# Mutational analysis of a minibinder against MobC

The target is the plasmid mobilization relaxosome protein MobC from Eubacteriales.

Target sequence: MYRTKKITVRLTDKEYAKLRKMSETSGLKMEPVIRKLLVGYEIRPRPNATYIKLIKELSAVGNNLNQIAHLANATGKITEDQWKKTHQLLEKIWDFCAYEL

Starting binder sequence: MSEEDEEKKQMEKMLEKYKKGKNSLISINFAERMIKFHQAHINILEKIIKKSDDPKYKEELKEHKEKSKLRKIFFEKLLKIIEKQ

Modelled complex:
Amino acid sequence: MYRTKKITVRLTDKEYAKLRKMSETSGLKMEPVIRKLLVGYEIRPRPNATYIKLIKELSAVGNNLNQIAHLANATGKITEDQWKKTHQLLEKIWDFCAYEL
Amino acid sequence: MSEEDEEKKQMEKMLEKYKKGKNSLISINFAERMIKFHQAHINILEKIIKKSDDPKYKEELKEHKEKSKLRKIFFEKLLKIIEKQ
Repeated sequence: MYRTKKITVRLTDKEYAKLRKMSETSGLKMEPVIRKLLVGYEIRPRPNATYIKLIKELSAVGNNLNQIAHLANATGKITEDQWKKTHQLLEKIWDFCAYEL
Repeated sequence: MSEEDEEKKQMEKMLEKYKKGKNSLISINFAERMIKFHQAHINILEKIIKKSDDPKYKEELKEHKEKSKLRKIFFEKLLKIIEKQ
């Protein structure tokens, strides 16, 4: 299989020094070193907008959970709507974690 | 095989993927928030269960409570893995 795709990359002095040391210690030229890193290294995706939104929703509900528990102790009532919303959010976050991991 | 057993198997698969370094979306802060949230969810469910007079509803809530306990344990294990990295 031919290698037909070419890119040009600018490196800082630190990045270049690191690549050069890898080349020296491995006995490979720099291009084979880069290719080995690509095959053996996995770059993880950044959190997408949905994940960030879920974390913000979790933080907002978390700020209210102590208030919900305190109100339940004081009044003898916990609304089913309050726990259902919390439960639904936790299921949504769990589904996200289970499928994105 | 119960739903609980299937969830435990799913959790072990997820932990193994994370140990191998295949997923980095979950941070220490996220894991700590999940532990805290599941504990708060357990506490709320315990209060509702204690005050409810409907046995069928109580049983449904107990199932949700046990699920939250398992998920809390999952994130506790995940946090330990992250902290070793």

All structures and changes in binding described here come from computation, and none has been measured.

## Y57F and F74L

In the variant combining Y57F and F74L, the binder's predicted hold on the target is weaker. Both positions lie in the binder's third helix. In the starting design, Tyr57 rests against the target's Glu80 and hydrogen bonds to it, while Phe74 lies against the target's Trp94. The mutations remove a hydroxyl from one site and an aromatic ring from the other. The variant cannot be placed reliably on the target, and the effects of the two mutations cannot be separated. The starting sequence remains the working design.

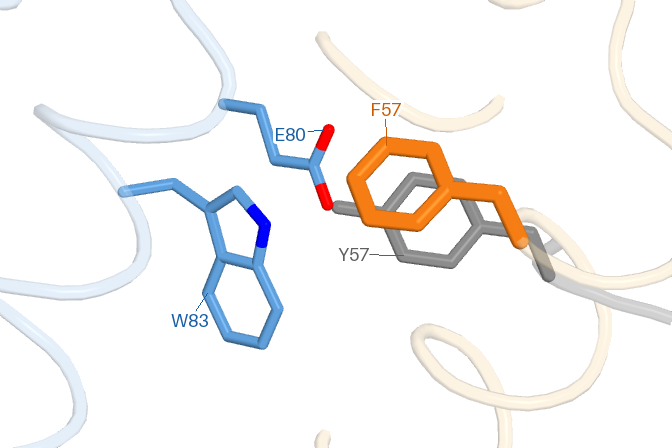
Y57F beside the target's Glu80 and Trp83, with the old side chain in gray, the new one in orange and target residues in blue. Here and below, any dashes link polar atoms that lie close in one sampled model; the text counts only contacts that most of the models share.

## N23I

Predicted binding after N23I is about on par with that of the working design. Asn23, in the loop after the binder's first helix, contacts the target's terminal Leu101. With isoleucine the binder shifts position, and the new side chain only grazes the target's Ile43 and Arg44. The binder's Ile44 gains contact with the target's Leu65, but hydrogen bonds from its Lys17 to the target's Leu101 backbone and from its Tyr57 to the target's Glu80 disappear. These changes may roughly cancel, and the mutation is not kept.

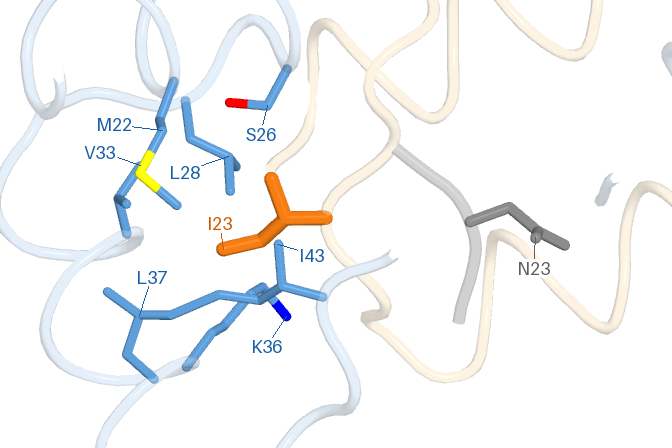
N23I near target residues including Leu28, Val33, Leu37 and Ile43, with the old binder superimposed on the new pose.

## M11W

The computed outcome of M11W for engagement of the target is a loss. Met11, in the binder's first helix, lies against the target's Trp94, and its replacement leaves no dependable model of the complex. Methionine can bend to follow the face of an indole ring, whereas a second bulky, rigid indole may not fit there. Met11 stays.

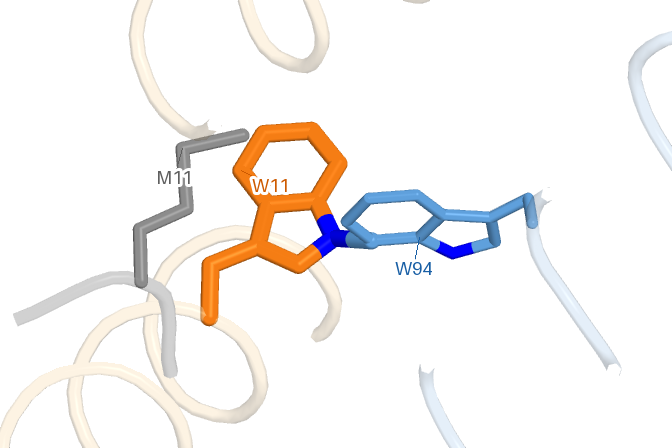
M11W next to the target's Trp94.

## K47F

The K47F variant is predicted to be a better binder than the working design. Lys47, in the binder's second helix, hydrogen bonds to the backbone of the target's Ala69 and touches its Ala72 and Asn73. Phenylalanine gives up these contacts and settles against Ile78 in a target loop. Covering that hydrophobic side chain with a ring appears to be worth more than the lysine's polar contact, even though the binder's Tyr57 also loses its hydrogen bond to the target's Glu80. K47F enters the working design.

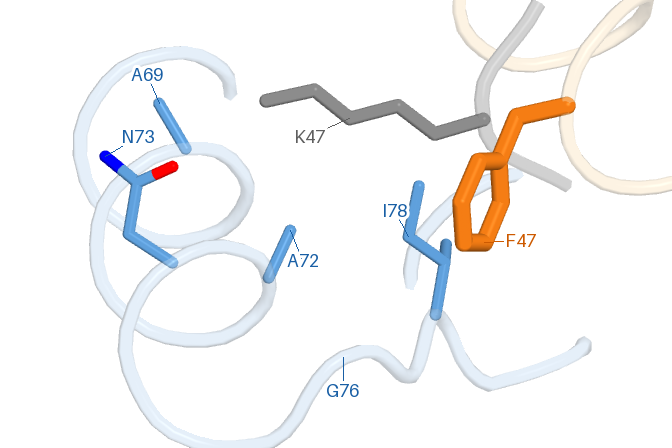
K47F among the target's Ala69, Ala72, Asn73, Gly76 and Ile78.

## F30Y

If the working design is given F30Y, it is expected to bind the target far less strongly. Phe30, in the binder's second helix, sits against the target's Ile93 and Cys97, and the tyrosine variant has no reliable placement. Since the two residues differ only by a hydroxyl, the likely explanation is a snug, nonpolar site that offers this group neither room nor a partner. The mutation is discarded.

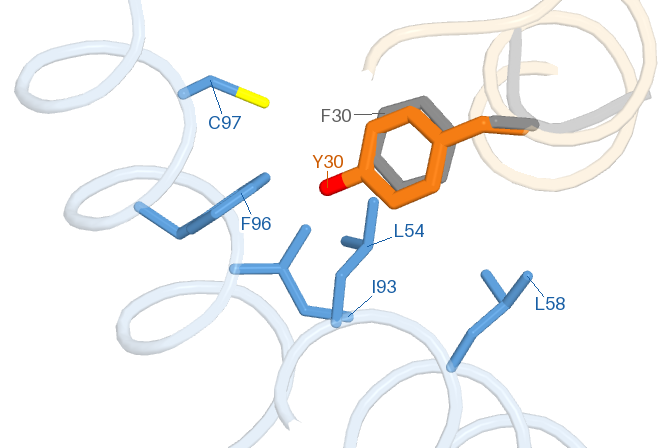
F30Y near the target's Leu54, Leu58, Ile93, Phe96 and Cys97, with the variant overlaid on the earlier design's pose.

## K17Y and F74M

Modelled binding with K17Y and F74M worsens sharply. In the working design, Lys17 of the first helix touches the target's Leu101, and Phe74 of the third helix meets the target's Trp94. The variant yields no trustworthy arrangement from which to read new contacts. Methionine keeps position 74 hydrophobic but lacks a flat ring to set against tryptophan, which may matter, although this pair alone cannot show which mutation is responsible. Neither is retained.

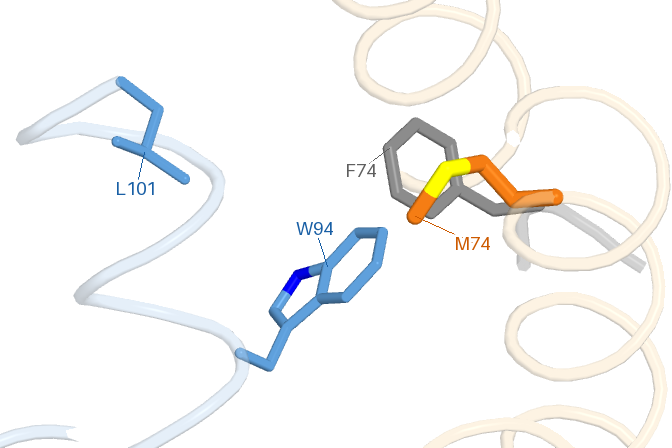
F74M with the target's Trp94 and Leu101.

## Q10G

In the Q10G variant, the binder's hold on the target is predicted to be weaker. Gln10, in the first helix, only brushes the target's Trp94 and Ala98, and glycine makes no consistent contact. Further away, the binder's Met34 loses the target's Ile93, and its Lys67 loses a salt bridge with the target's Glu91. Because glycine favors helices poorly, the cost may come from a loosened binder helix more than from the faint contact removed. Gln10 is kept.

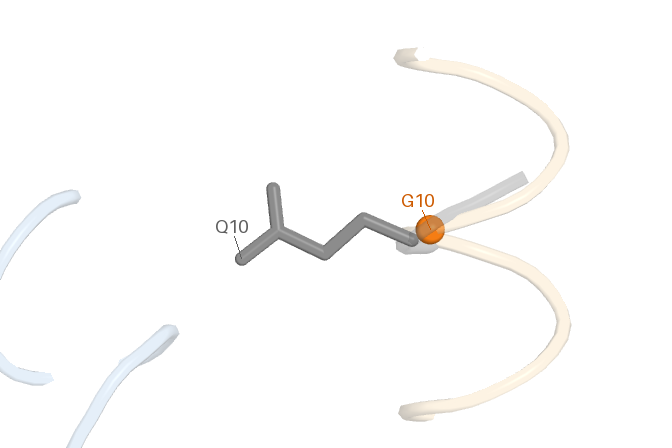
Q10G, with the old binder superimposed on the new pose and no target residue near enough to be drawn.

## Y57F

Binding after Y57F alone is computed to be worse than that of the working design. With Phe47 in place, the binder's Tyr57 hydrogen bonds to the target's Trp83. Phenylalanine still touches Trp83 but cannot form that bond. The binder's Leu25 gains a backbone hydrogen bond to the target's Tyr51, while contact between binder Phe30 and target Ile93 is lost, as is the salt bridge from binder Lys67 to target Glu91. The hydroxyl seems to help anchor this end of the interface, and its removal may also have contributed to the earlier result with F74L. Tyr57 stays.

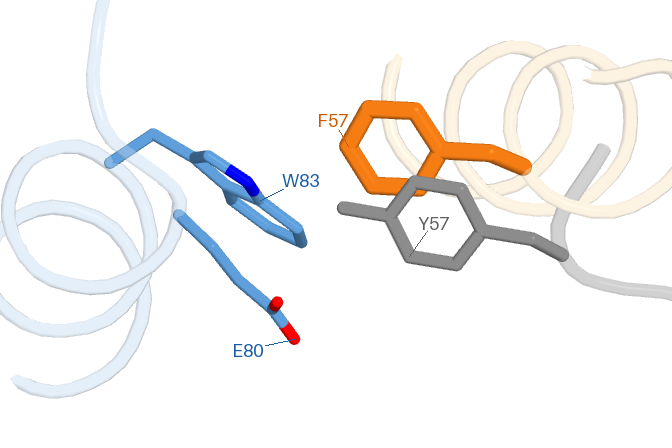
Y57F alongside the target's Glu80 and Trp83.

## K17Y

For engagement of the target, the predicted outcome of K17Y alone is a loss. Tyrosine keeps the lysine's contact with the target's Leu101 and adds Glu100, and the binder's Phe47 gains the target's Asn73. However, the neighboring binder residue Tyr18 loses Leu101. The new ring may displace its neighbor, and it removes a positive charge near the target's acidic C-terminus. The decline is smaller than with K17Y and F74M together, suggesting that F74M carries a cost of its own. K17Y is not adopted.

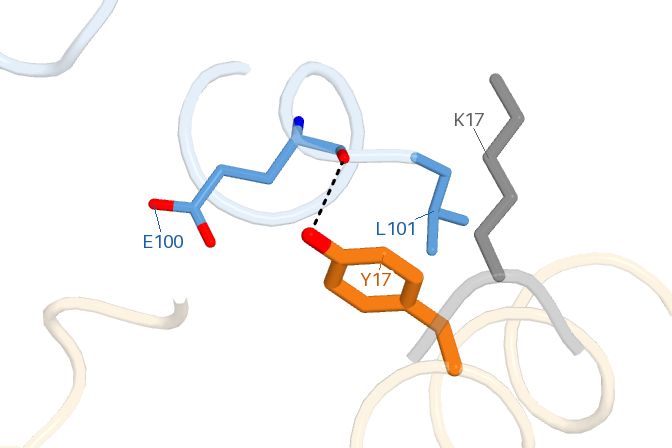
K17Y beside the target's Glu100 and Leu101.

## R71F

The R71F variant is modelled as a much worse binder than the working design. Arg71, in the binder's third helix, forms a salt bridge with the target's Glu91 and lies along its Trp94. With phenylalanine, the position of the binder becomes uncertain. A ring could in principle contact the tryptophan, but it cannot pair with the glutamate, so the site probably needs a positive charge on a long, flexible chain. The working design is unchanged.

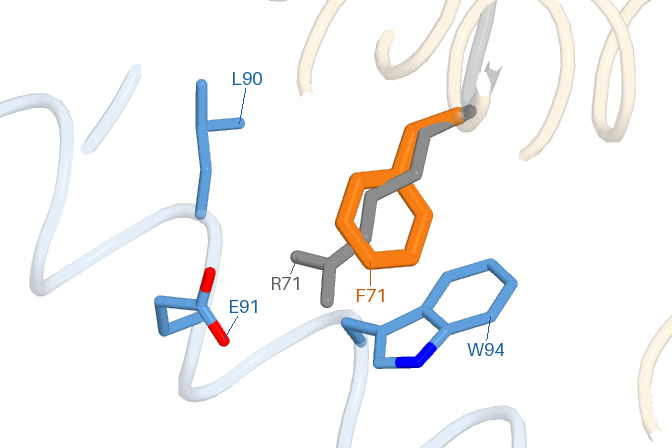
R71F near the target's Leu90, Glu91 and Trp94, with the variant overlaid on the earlier design's pose.

## E7M and K22I

With E7M and K22I, the binder is expected to bind the target less strongly. Glu7, in the first helix, has only marginal contact with the target's Trp94, and methionine makes none that persists. In the binder's loop, Lys22 skims the target's Arg44, whereas Ile22 contacts the target's Tyr41 and forms a backbone-to-backbone hydrogen bond with its Glu42. The binder's Leu25 also gains a backbone hydrogen bond to the target's Tyr51, and its Ile44 reaches the target's Ala69. These mostly added contacts do not explain the decline, which cannot be assigned to either mutation. Both are dropped.

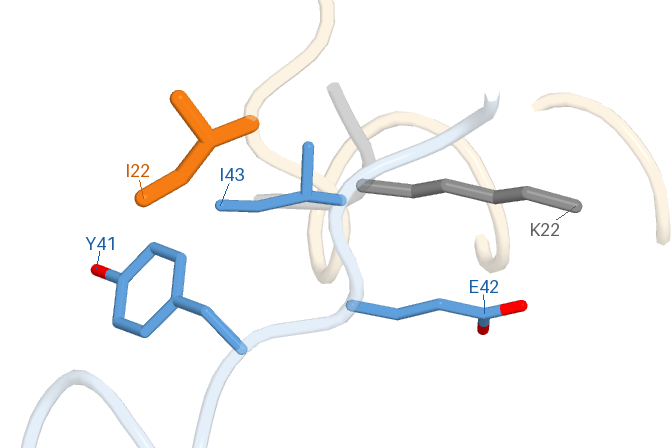
K22I by the target's Tyr41, Glu42 and Ile43, with the old binder superimposed on the new pose.

## K22S and F75N

Predicted binding with K22S and F75N worsens greatly, and no reliable complex emerges. The binder's Lys22 is peripheral, just reaching the target's Arg44, while Phe75 in its third helix covers the target's Trp94 and Cys97. Putting a small polar amide on that hydrophobic surface is the more plausible cause, but F75N is not tested alone. Neither mutation is carried forward.

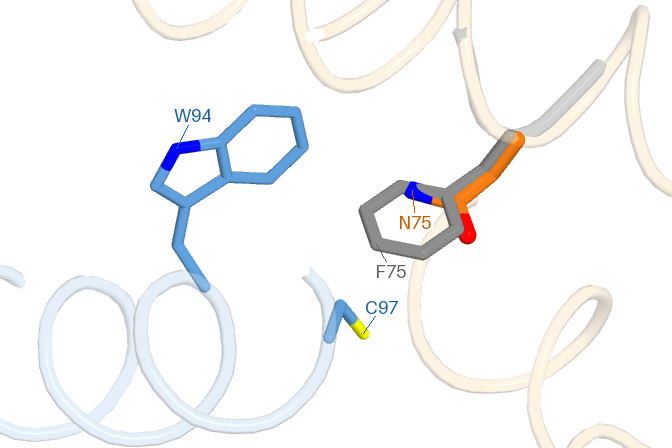
F75N near the target's Trp94 and Cys97, with the variant overlaid on the earlier design's pose.

## F30K

In the F30K variant, the binder's computed hold on the target is far weaker. The ring that meets the target's Ile93 and Cys97 gives way to a charged chain, and the binder can no longer be positioned with confidence. Burying an ammonium group without a counter-charge is costly. Together with F30Y, this suggests that the site rejects polar groups, charged or neutral. Phe30 is retained.

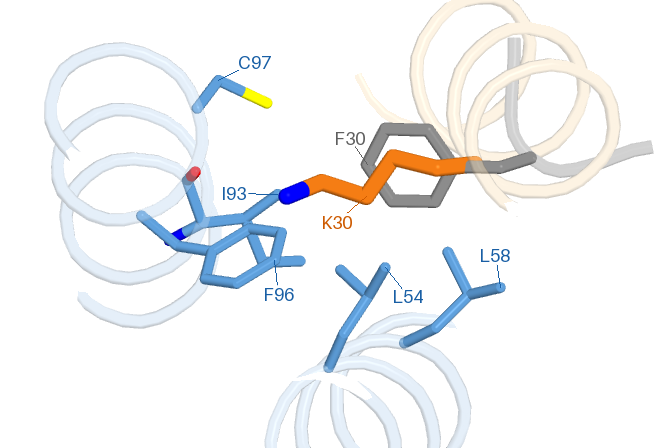
F30K near the target's Leu54, Leu58, Ile93, Phe96 and Cys97, with the variant overlaid on the earlier design's pose.

## L61H

Binding after L61H is predicted to be worse than that of the working design. Leu61, in the binder's third helix, contacts the target's Trp83, and so does histidine. The surrounding contacts suffer, however: the binder's His38, His41 and Tyr57 lose, respectively, contact with the target's Leu90, contact with its Thr86 and the hydrogen bond to its Trp83. The binder's Ile44 gains the target's Ala69. A polar, planar imidazole probably fits this cluster less well than leucine and disturbs its neighbors. Leu61 stays.

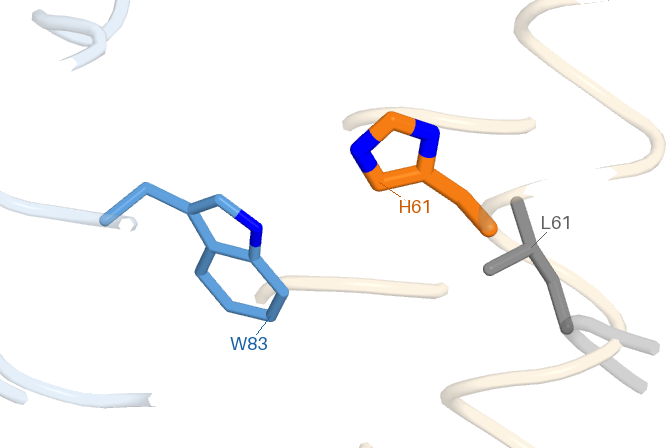
L61H against the target's Trp83.

## M11Y

The modelled outcome of M11Y for engagement of the target is a loss. Tyrosine preserves the methionine's contact with the target's Trp94, but the binder's Met14, Phe30 and Lys67 lose their respective links to the target's Cys97, Ile93 and Glu91. New contacts from binder Leu25 to target Tyr51 and from binder Ile44 to target Ala69 apparently do not compensate. As with M11W, a rigid ring seems to fit poorly here, perhaps nudging the binder away from the target helix. The mutation is not kept.

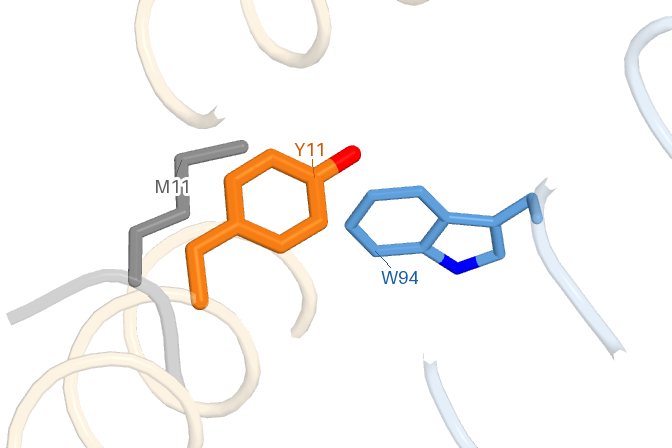
M11Y next to the target's Trp94.

## F74K

The F74K variant is predicted to be a far poorer binder than the working design. The binder's Phe74 lies against the target's Trp94, and lysine in its place leaves the complex poorly defined. Although lysine can interact favorably with aromatic rings, it probably cannot replace the broad nonpolar face needed here. This single mutation supports the suspicion raised by the paired variants containing F74L and F74M. Phe74 remains.

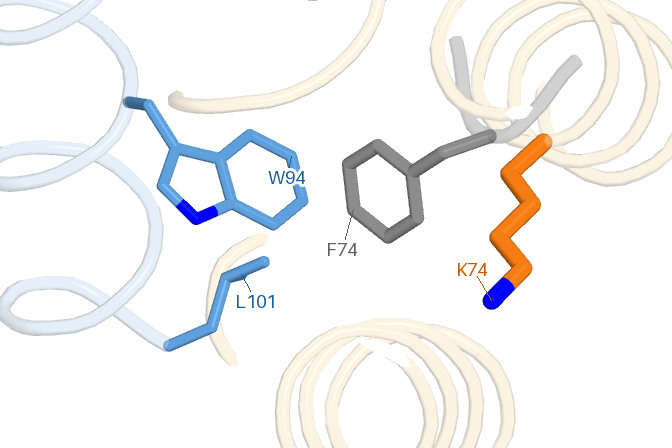
F74K near the target's Trp94 and Leu101, with the variant overlaid on the earlier design's pose.

## I26F

If the working design is given I26F, it is expected to bind the target more strongly. Ile26, in the loop between the binder's first two helices, scarcely reaches the target's Leu101. Phenylalanine extends further and lies against the target's Cys97, Glu100 and Leu101. The ring appears to fill vacant space at the end of the target's last helix without costing contacts elsewhere. I26F joins K47F in the working design.

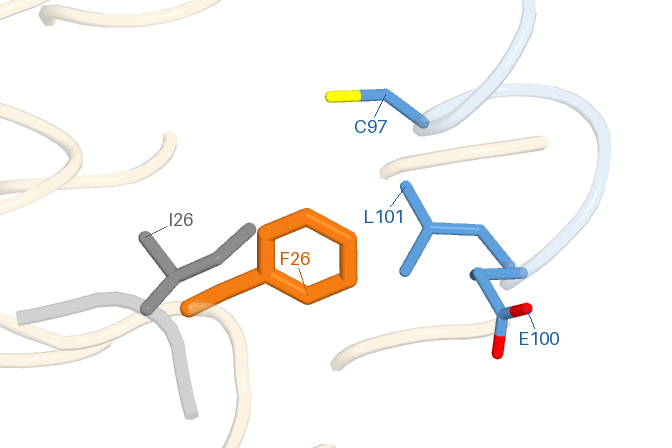
I26F with the target's Cys97, Glu100 and Leu101.

## F30Y on the Phe26 background

Computed binding with F30Y again worsens sharply, this time with Phe26 present. In the working design, the binder's Phe30 now touches the target's Leu54, Leu58, Ile93 and Cys97. Tyrosine keeps the leucines but loses Ile93 and Cys97. This pattern suggests that the hydroxyl prevents the ring from seating fully between the two target helices, in keeping with both earlier mutations at this position. Phe30 is kept.

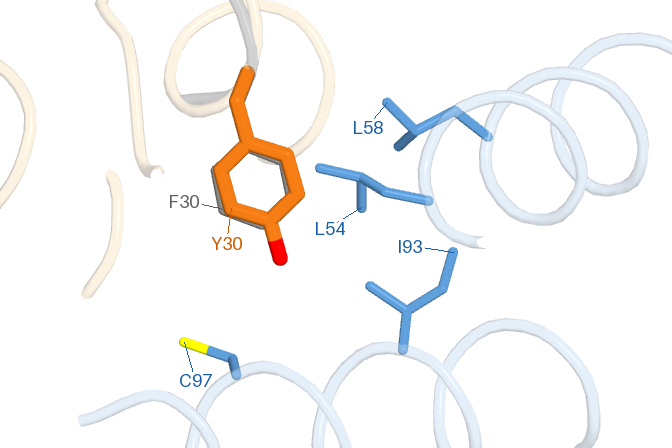
F30Y among the target's Leu54, Leu58, Ile93 and Cys97, with the old binder superimposed on the new pose.

## H41F and R71K

In the variant combining H41F and R71K, the binder's predicted hold on the target is stronger. His41, in the second helix, contacts the target's Thr86, His87 and Leu90; phenylalanine keeps these and adds Trp83. Lys71, like the arginine it replaces, forms a salt bridge with the target's Glu91 and lies along its Trp94. Elsewhere, the binder's Glu60 gains contact with the target's Trp83, and its Lys67 loses the salt bridge to Glu91. A more hydrophobic ring at position 41 is a plausible source of the gain, but neither mutation is isolated. Both are carried forward.

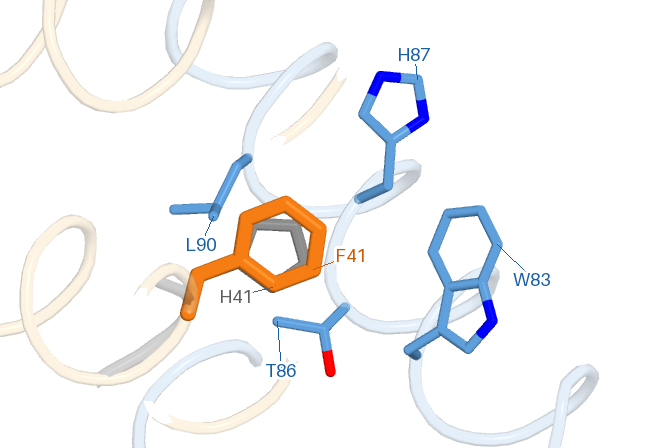
H41F among the target's Trp83, Thr86, His87 and Leu90.

## The final design

The best design overall carries I26F, H41F, K47F and R71K. It is predicted to bind far better than the starting design, and its interface is modelled with confidence.

Final binder sequence: MSEEDEEKKQMEKMLEKYKKGKNSLFSINFAERMIKFHQAFINILEFIIKKSDDPKYKEELKEHKEKSKLKKIFFEKLLKIIEKQ

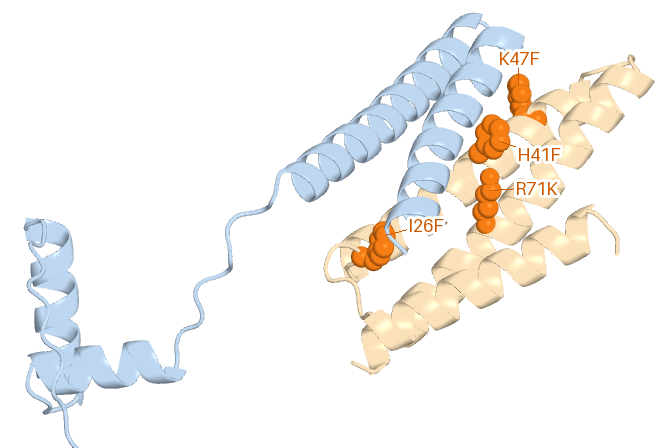
The final complex, with the target in pale blue, the binder in pale orange and the side chains that differ from the start as orange spheres.

## What the target asks of a binder

The predictions favor a largely hydrophobic interface spanning two target helices. At its center, the binder's Phe30, Met34 and Phe37 cover a surface formed by the target's Leu54, Leu58, Val61, Leu65, Ile93 and Cys97. Position 30 favors an unsubstituted ring, with both tyrosine and lysine strongly disfavored.

Around the target's Trp94, the favored binder residues are a flexible methionine at 11, phenylalanine at 74 and probably 75, and arginine or lysine at 71 to pair with the target's Glu91. Around the target's Trp83, the predictions favor leucine at binder position 61 and a hydrogen-bonding tyrosine at 57, with phenylalanine at 41 supported only in combination with R71K. The clearest individual gains in predicted binding come from phenylalanines that reach nonpolar surface at the edges: position 47 against the target's Ile78, and position 26 against its Cys97 and Leu101.

Aromatic rings are not favored everywhere, and those tried at binder positions 11, 17 and 71 all lower predicted binding. The predictions also argue against glycine at position 10 of the first helix, against polar side chains within the hydrophobic clusters, and against treating added peripheral contacts as sufficient evidence of a better design.